The target is AraC effector-binding domain-containing protein.

Target sequence: MQPRIETIAAKTLVGMRLTMSLTHNRTSDLWRAFMPLRHQIANQLSTELISLQTYPAGYFDAFNPAVEFEKWALAEMSDVGNVPDKMQAFTLPGGLYAVFLDKGSSSDTRTIQYIFTTWLPASAYELDHRPHFEVLGANYKNADPHSEEEIWIPIRPKTMAIPI

Starting binder sequence: DERARERLEELRRELEEAERELSRELGAAIPRIMDKFRRNADDDDDPDDDDDDDDQEEAVKRVLREHARRLSVIRDARSALRRLQ

This is the structural model for those sequences.
Amino acid sequence: MQPRIETIAAKTLVGMRLTMSLTHNRTSDLWRAFMPLRHQIANQLSTELISLQTYPAGYFDAFNPAVEFEKWALAEMSDVGNVPDKMQAFTLPGGLYAVFLDKGSSSDTRTIQYIFTTWLPASAYELDHRPHFEVLGANYKNADPHSEEEIWIPIRPKTMAIPI
Amino acid sequence: DERARERLEELRRELEEAERELSRELGAAIPRIMDKFRRNADDDDDPDDDDDDDDQEEAVKRVLREHARRLSVIRDARSALRRLQ
């Protein structure tokens, strides 16, 4: 499996956020709150939705499931417009991303595991300090084995290759 | 013996790097696995009461437990090695 490598401009997104951890995961609460209100986004660029995570500095240095991160449920705005009352704007940083197509049901972990156990370690890249996200498009259907979504990871070239 | 010390120091560095690599892997993968499993972002108001839901949850929990076990093994090995120093 090979990703596409993309450089994108910054994007304006709008949606809702919650702080959570792996031990106190609030993802279902977030989406349950967001989905009924998503139609209030009058200038949405497309029907695509974005699931996004922002992590504190050092989050990846030592695995600890109790450390909090911020999760967002978002849609892209086509231009600057009125942000709904219960929502917030989020600026997605531009830059270099690796993009993987993930086919499978919500319990199919194989693509995610491949990315982080196989592809990323063997690549010329490492994770960059920008949000991680998924793009949920027209072929996304939760719990459907034919569901499709894009997995976007922020990357930068490794500071490798100072041979000794 | 000096050769034995060099081997122990090499092993210590290898275990430290293995733990850092696994921590980055787990920190990147596990939140995404949990998100995909717990997200419901489609318009289907019918919870699919497919009796597979419990089996799917257990399958995801098994993956999560295996990753936790891998990290625990490395941490235990590092702790044991520190007692030799």

Every structure and binding outcome below is a computed estimate drawn from predicted interfaces; none has been measured.

### Mutant 1: E17Y and H67F

On the binder's helix 1, E17 has no steady target contact. On helix 2, H67 H-bonds to target Q113. Does the E17Y/H67F mutant outperform the starting design at binding?

Yes, it is predicted to outperform it, and it becomes the incumbent. Y17 now H-bonds to target E126, and F67 packs on target T117. A plausible reason is that tyrosine removes a negative charge near acidic E126 while still offering a polar group. The two mutations are not separated.

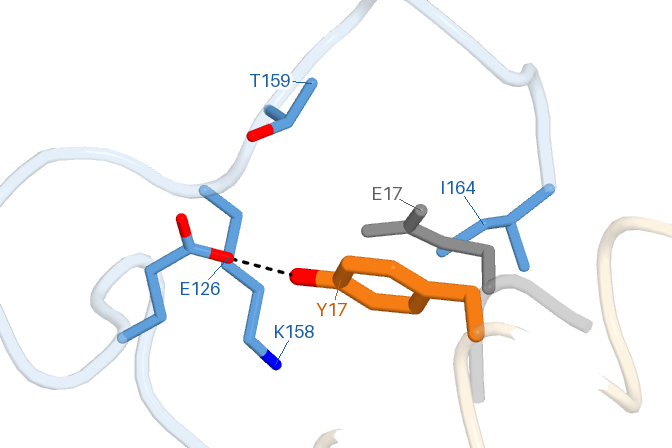
E17Y with the old binder laid onto the new pose, old side chain gray, new one orange, and target residues E126, K158, T159 and I164 blue. Dashes in these pictures mark polar contacts in a single prediction; the discussion ignores those that don't recur across predictions.

### Mutant 2: A29S and D48N

A29, on helix 1, packs on target F116; D48, in the binder's loop, touches nothing steadily. Is A29S/D48N tolerated without loss of affinity?

Yes, it is predicted to be tolerated with affinity about unchanged, so the incumbent stays. S29 still packs on F116, and N48 still has no steady contact. Serine is barely larger than alanine, which probably explains why so little changes.

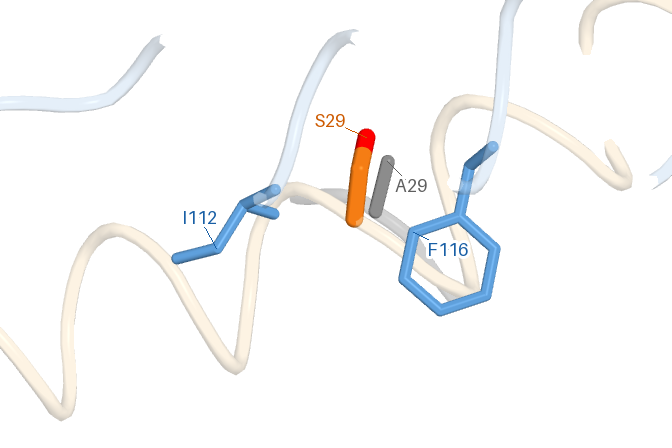
Close-up of A29S with target residues I112 and F116.

### Mutant 3: A29E, K36A and R39K

A29 packs on target F116. K36, near the end of helix 1, forms a salt bridge with target D102 and H-bonds to the backbone of S105 and D108. R39, just beyond the helix, pairs with target E134 and E149 and packs on W31 and L136. Does this triple mutation raise, lower or preserve binding?

It is predicted to lower it, by a large margin, and the incumbent stays. The model no longer places the binder reliably, so the new contacts cannot be read. One likely contributor is K36A, which removes the charge that pairs with D102, but the three mutations are not separated.

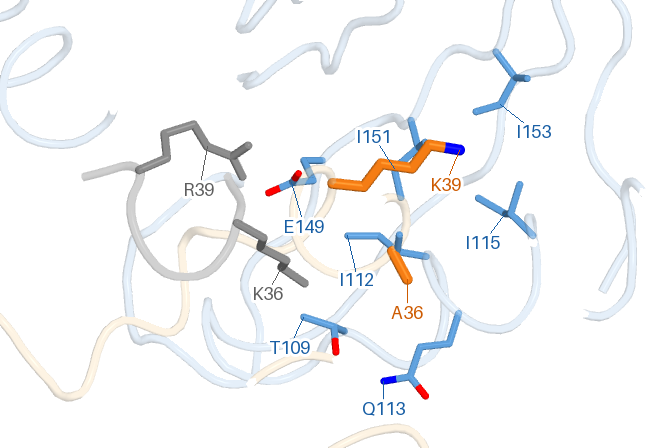
K36A and R39K laid onto the earlier design's pose, with target residues T109, I112, Q113, I115, E149, I151 and I153.

### Mutant 4: Y17H, E21A and P31A

All three sit on helix 1. Y17 H-bonds to target E126, E21 lies near that same acid, and P31 packs on target L22 and Y55. Is this mutant predicted to bind more strongly?

No, it appears to bind more weakly, and the incumbent stays. H17 keeps the E126 H-bond and adds one to T159, yet A21 and A31 hardly reach the target. The smaller side chains probably give up useful contact, though the blame cannot be divided.

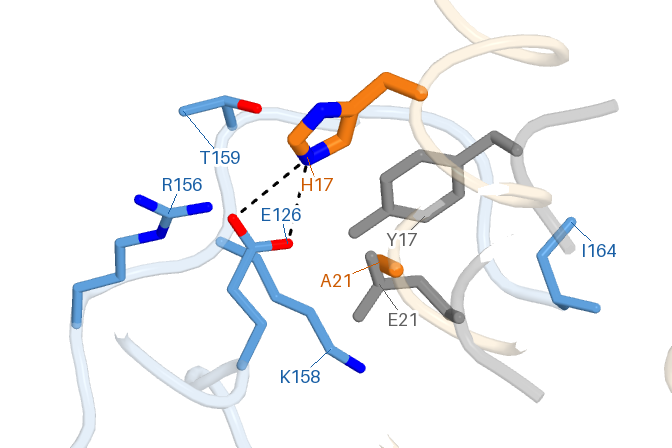
Close-up of Y17H and E21A with target residues E126, R156, K158, T159 and I164.

### Mutant 5: R24A and E25M

R24, on helix 1, packs on target F60 and L127, H-bonds to the backbone of L127, and lies near R156, a like charge. Its neighbor E25 packs on target L120 and P121. Does R24A/E25M outperform the incumbent?

Yes, it is predicted to outperform it, and both mutations carry forward. A24 keeps only F60, while M25 packs on F116, L120 and P121. Exchanging a charged side chain for a greasy one against a greasy patch likely helps; so may removing the R24–R156 repulsion.

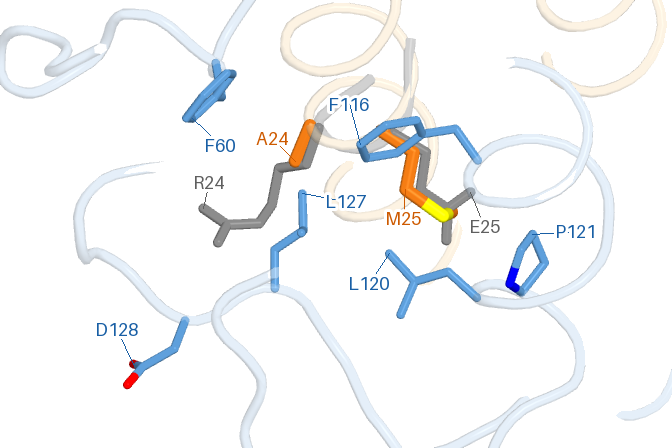
Close-up of E25M and R24A with target residues F60, F116, L120, P121, L127 and D128.

### Mutant 6: M25Y, A28Y and N40T

M25 packs on target F116, L120 and P121; A28, also on helix 1, packs on F60 and F116; N40, in the loop, H-bonds to N142. Is this triple mutation tolerated without loss of affinity?

No, a large loss of affinity is predicted, and the incumbent stays. Y25 shifts to Q113, F116 and T117, leaving L120 and P121. Y28 gains L127 and H132, while T40 loses N142. Two bulky rings entering a closely packed face may be too much, but the mutations are not isolated.

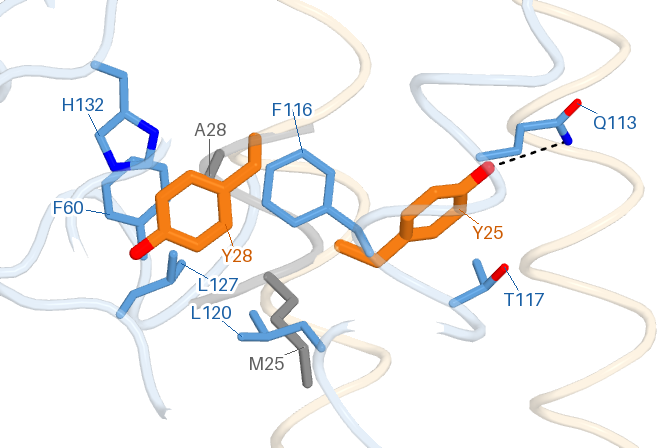
Close-up of A28Y and M25Y with target residues F60, Q113, F116, T117, L120, L127 and H132.

### Mutant 7: L26F and D35Q

L26, on helix 1, packs on target F63. D35, further along, forms a salt bridge with target K71 and H-bonds to S51. Does L26F/D35Q raise, lower or preserve binding?

It is predicted to lower it greatly, and the incumbent stays. F26 leaves F63 for T117. Q35 H-bonds to Y55 and K71, but being neutral it cannot replace the salt bridge, a likely part of the loss.

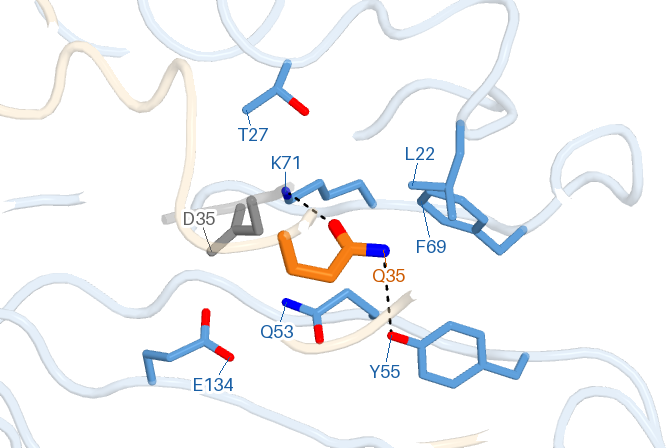
Close-up of D35Q with target residues L22, T27, Q53, Y55, F69, K71 and E134.

### Mutant 8: M25A and M34Y

M25 packs on target F116, L120 and P121; M34, on helix 1, packs on L22 and N25. Is M25A/M34Y predicted to bind more strongly?

No, it appears to bind more weakly, and the incumbent stays. A25 retains only F116, whereas Y34 keeps both of its partners. The shortened side chain at 25 is therefore the likelier culprit.

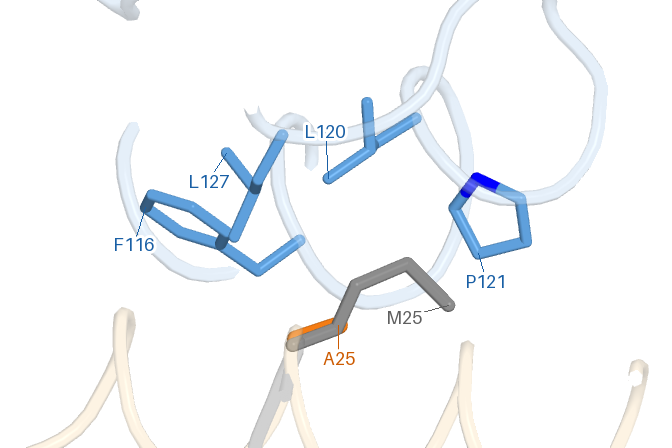
Close-up of M25A with target residues F116, L120, P121 and L127.

### Mutant 9: L26V and A29F

L26 packs on target F63 and A29 on F116. Does L26V/A29F outperform the incumbent?

No, it is predicted to underperform badly, and the incumbent stays. V26 still meets F63, and F29 even adds T117 to F116. The contacts alone do not explain so large a drop; crowding from the big ring at 29 is one possibility.

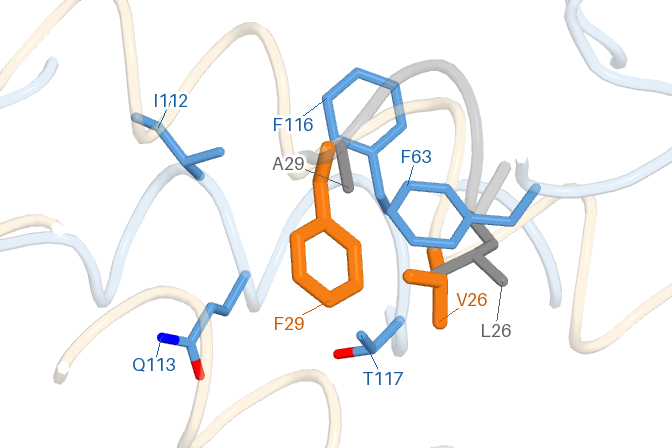
Close-up of A29F and L26V with target residues F63, I112, Q113, F116 and T117.

### Mutant 10: R13Y, N40G and F67Q

R13, early in helix 1, only grazes target M160. N40 H-bonds to N142, and F67 packs on F116 and T117. Is this triple mutation tolerated without loss of affinity?

No, affinity is predicted to fall sharply, and the incumbent stays. The binder shifts on the target. Y13 and Q67 hold no steady contact, and G40 reaches N142 only through its backbone. Polar glutamine is probably a poor substitute for phenylalanine beside F116, but the shared loss cannot be assigned.

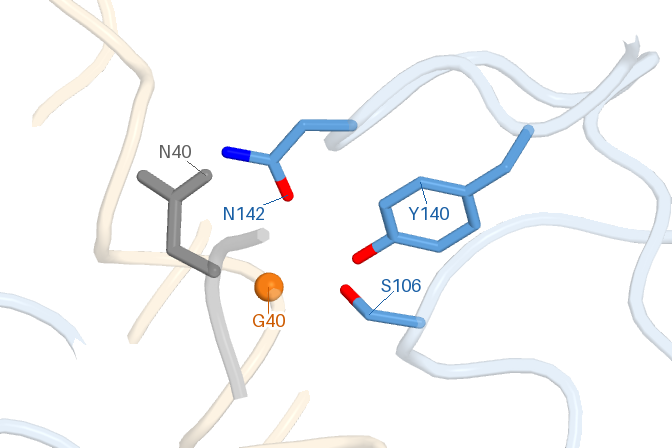
Close-up of N40G with target residues S106, Y140 and N142.

### Mutant 11: E21F, R32Q and M34Y

E21 lies against target E126, a like charge. R32, on helix 1, forms a salt bridge with E134, H-bonds to the backbone of F133 and W152, and packs on F116 and H132. M34 packs on L22 and N25. Does this triple mutation raise, lower or preserve binding?

It is predicted to raise it, and all three mutations carry forward. F21 packs on L120, P121, E126, K158 and I162; Q32 packs on I112 and F116; Y34 keeps L22 and N25. Replacing a repelled acid with a broad greasy ring is a likely benefit, apparently enough to offset the lost salt bridge.

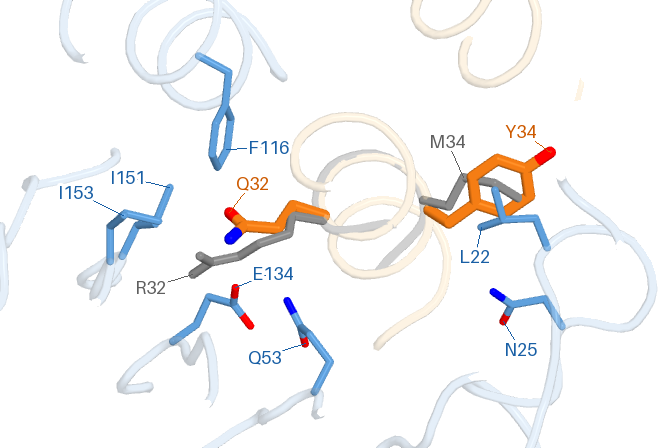
Close-up of R32Q and M34Y with target residues L22, N25, Q53, F116, E134, I151 and I153.

### Mutant 12: R13E and D42Y

R13 packs on target M160. D42, in the loop, forms a salt bridge with K141, H-bonds to the backbone of N142 and packs on Y140. Is R13E/D42Y predicted to bind more strongly?

No, it appears comparable, and the incumbent stays. E13 only grazes M160, and Y42 turns to target R32. Both positions seem to lie where the interface is forgiving.

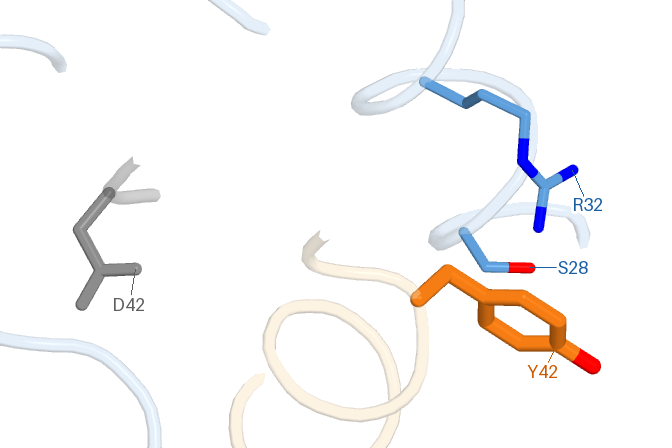
D42Y with the old binder laid onto the new pose, and target residues S28 and R32.

### Mutant 13: D35E and D42A

D35 holds target K71 and S51; D42 holds K141, N142 and Y140. Does D35E/D42A outperform the incumbent?

No, it is predicted to underperform by a wide margin, and the incumbent stays. E35 keeps the K71 salt bridge and S51 H-bond but no longer packs on K71; A42 packs on S28 instead. Since D42Y also gave up D42's contacts at little cost, the longer acid at 35 is the stronger suspect, though unproven.

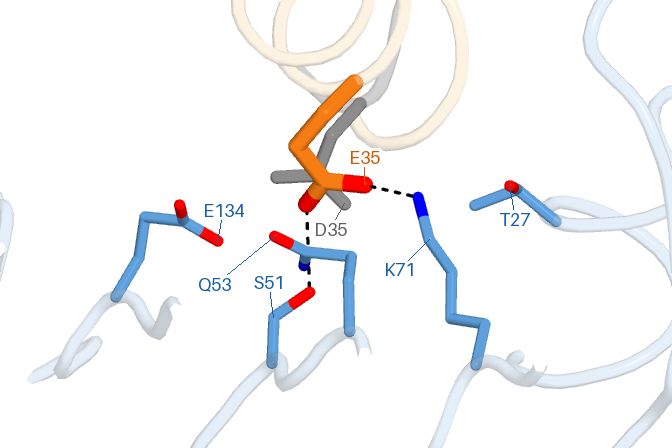
Close-up of D35E with target residues T27, S51, Q53, K71 and E134.

### Mutant 14: M25L and D42E

M25 packs on target F116, L120, P121 and L127; D42 holds K141, N142 and Y140. Is M25L/D42E tolerated without loss of affinity?

Yes, it is predicted to be tolerated with affinity about unchanged, so the incumbent stays. L25 meets the same four residues, and E42 keeps its partners. Each swap preserves the chemistry, greasy for greasy and acid for acid.

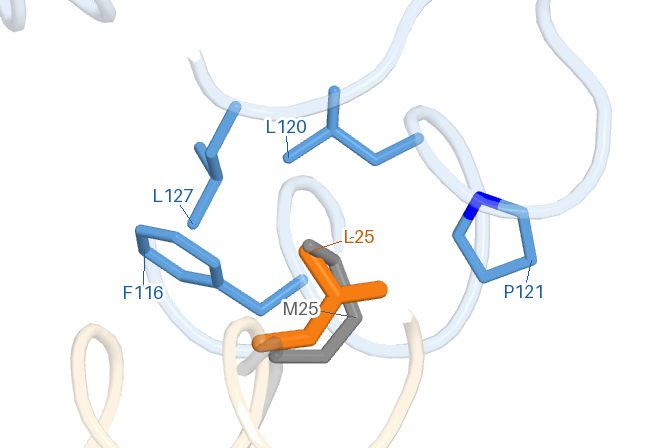
Close-up of M25L with target residues F116, L120, P121 and L127.

### Mutant 15: E14Q, F37I and I74A

E14, on helix 1, grazes target M160 and A161. F37, near that helix's end, packs on S107 and T109. I74, on helix 2, has no steady contact. Does this triple mutation raise, lower or preserve binding?

It is predicted to lower it, and the incumbent stays. Q14 and A74 behave as their predecessors did, while I37 keeps T109 but loses S107. The smaller side chain at 37 is a reasonable suspect, not a proven one.

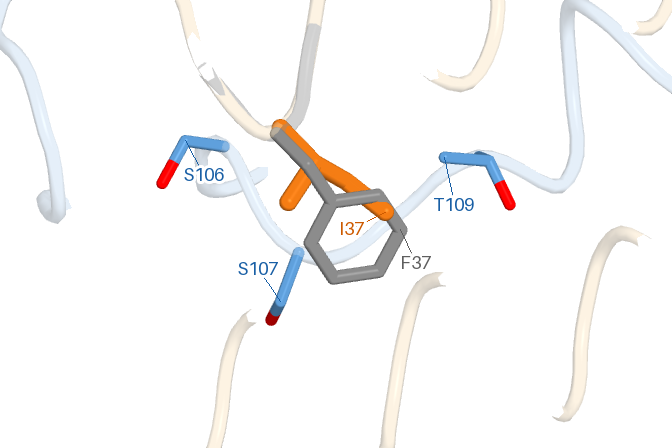
Close-up of F37I with target residues S106, S107 and T109.

### The final design

The overall best is mutant 11, which carries E17Y, E21F, R24A, E25M, R32Q, M34Y and H67F. It is predicted to bind far better than the starting design.

Final binder sequence: DERARERLEELRRELEYAERFLSAMLGAAIPQIYDKFRRNADDDDDPDDDDDDDDQEEAVKRVLREFARRLSVIRDARSALRRLQ

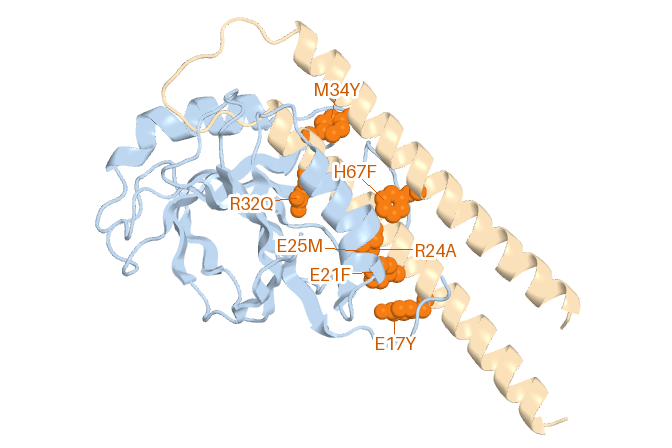
The whole final complex, target pale blue and binder pale orange, with side chains that differ from the start as orange spheres.

### What this target wants from a binder

The predictions favor a helix 1 that lays greasy side chains on the target's F116, L120, P121 and L127. Position 25 suits methionine or leucine; alanine and tyrosine there both appear in weaker mutants. Phenylalanine at 21 and 67 and tyrosine at 17 belong to improved combinations.

Positions 28 and 29 seem to want small residues: serine passes at 29, while the mutants with larger side chains at either position fall far. Leucine at 26 is best kept, since both mutants that change it lose heavily.

Near the helix's end, charge matters. D35 faces K71, and neither glutamine nor glutamate appears in a successful mutant; K36 faces D102 and is worth keeping. Positions 13 and 42 look more permissive, although D42A appears in one poor pair.

What to avoid, then, is an acid beside E126, bulk at 28 or 29, and a polar residue at 67. Most of these mutations were tried in company, so these remain leanings rather than rules.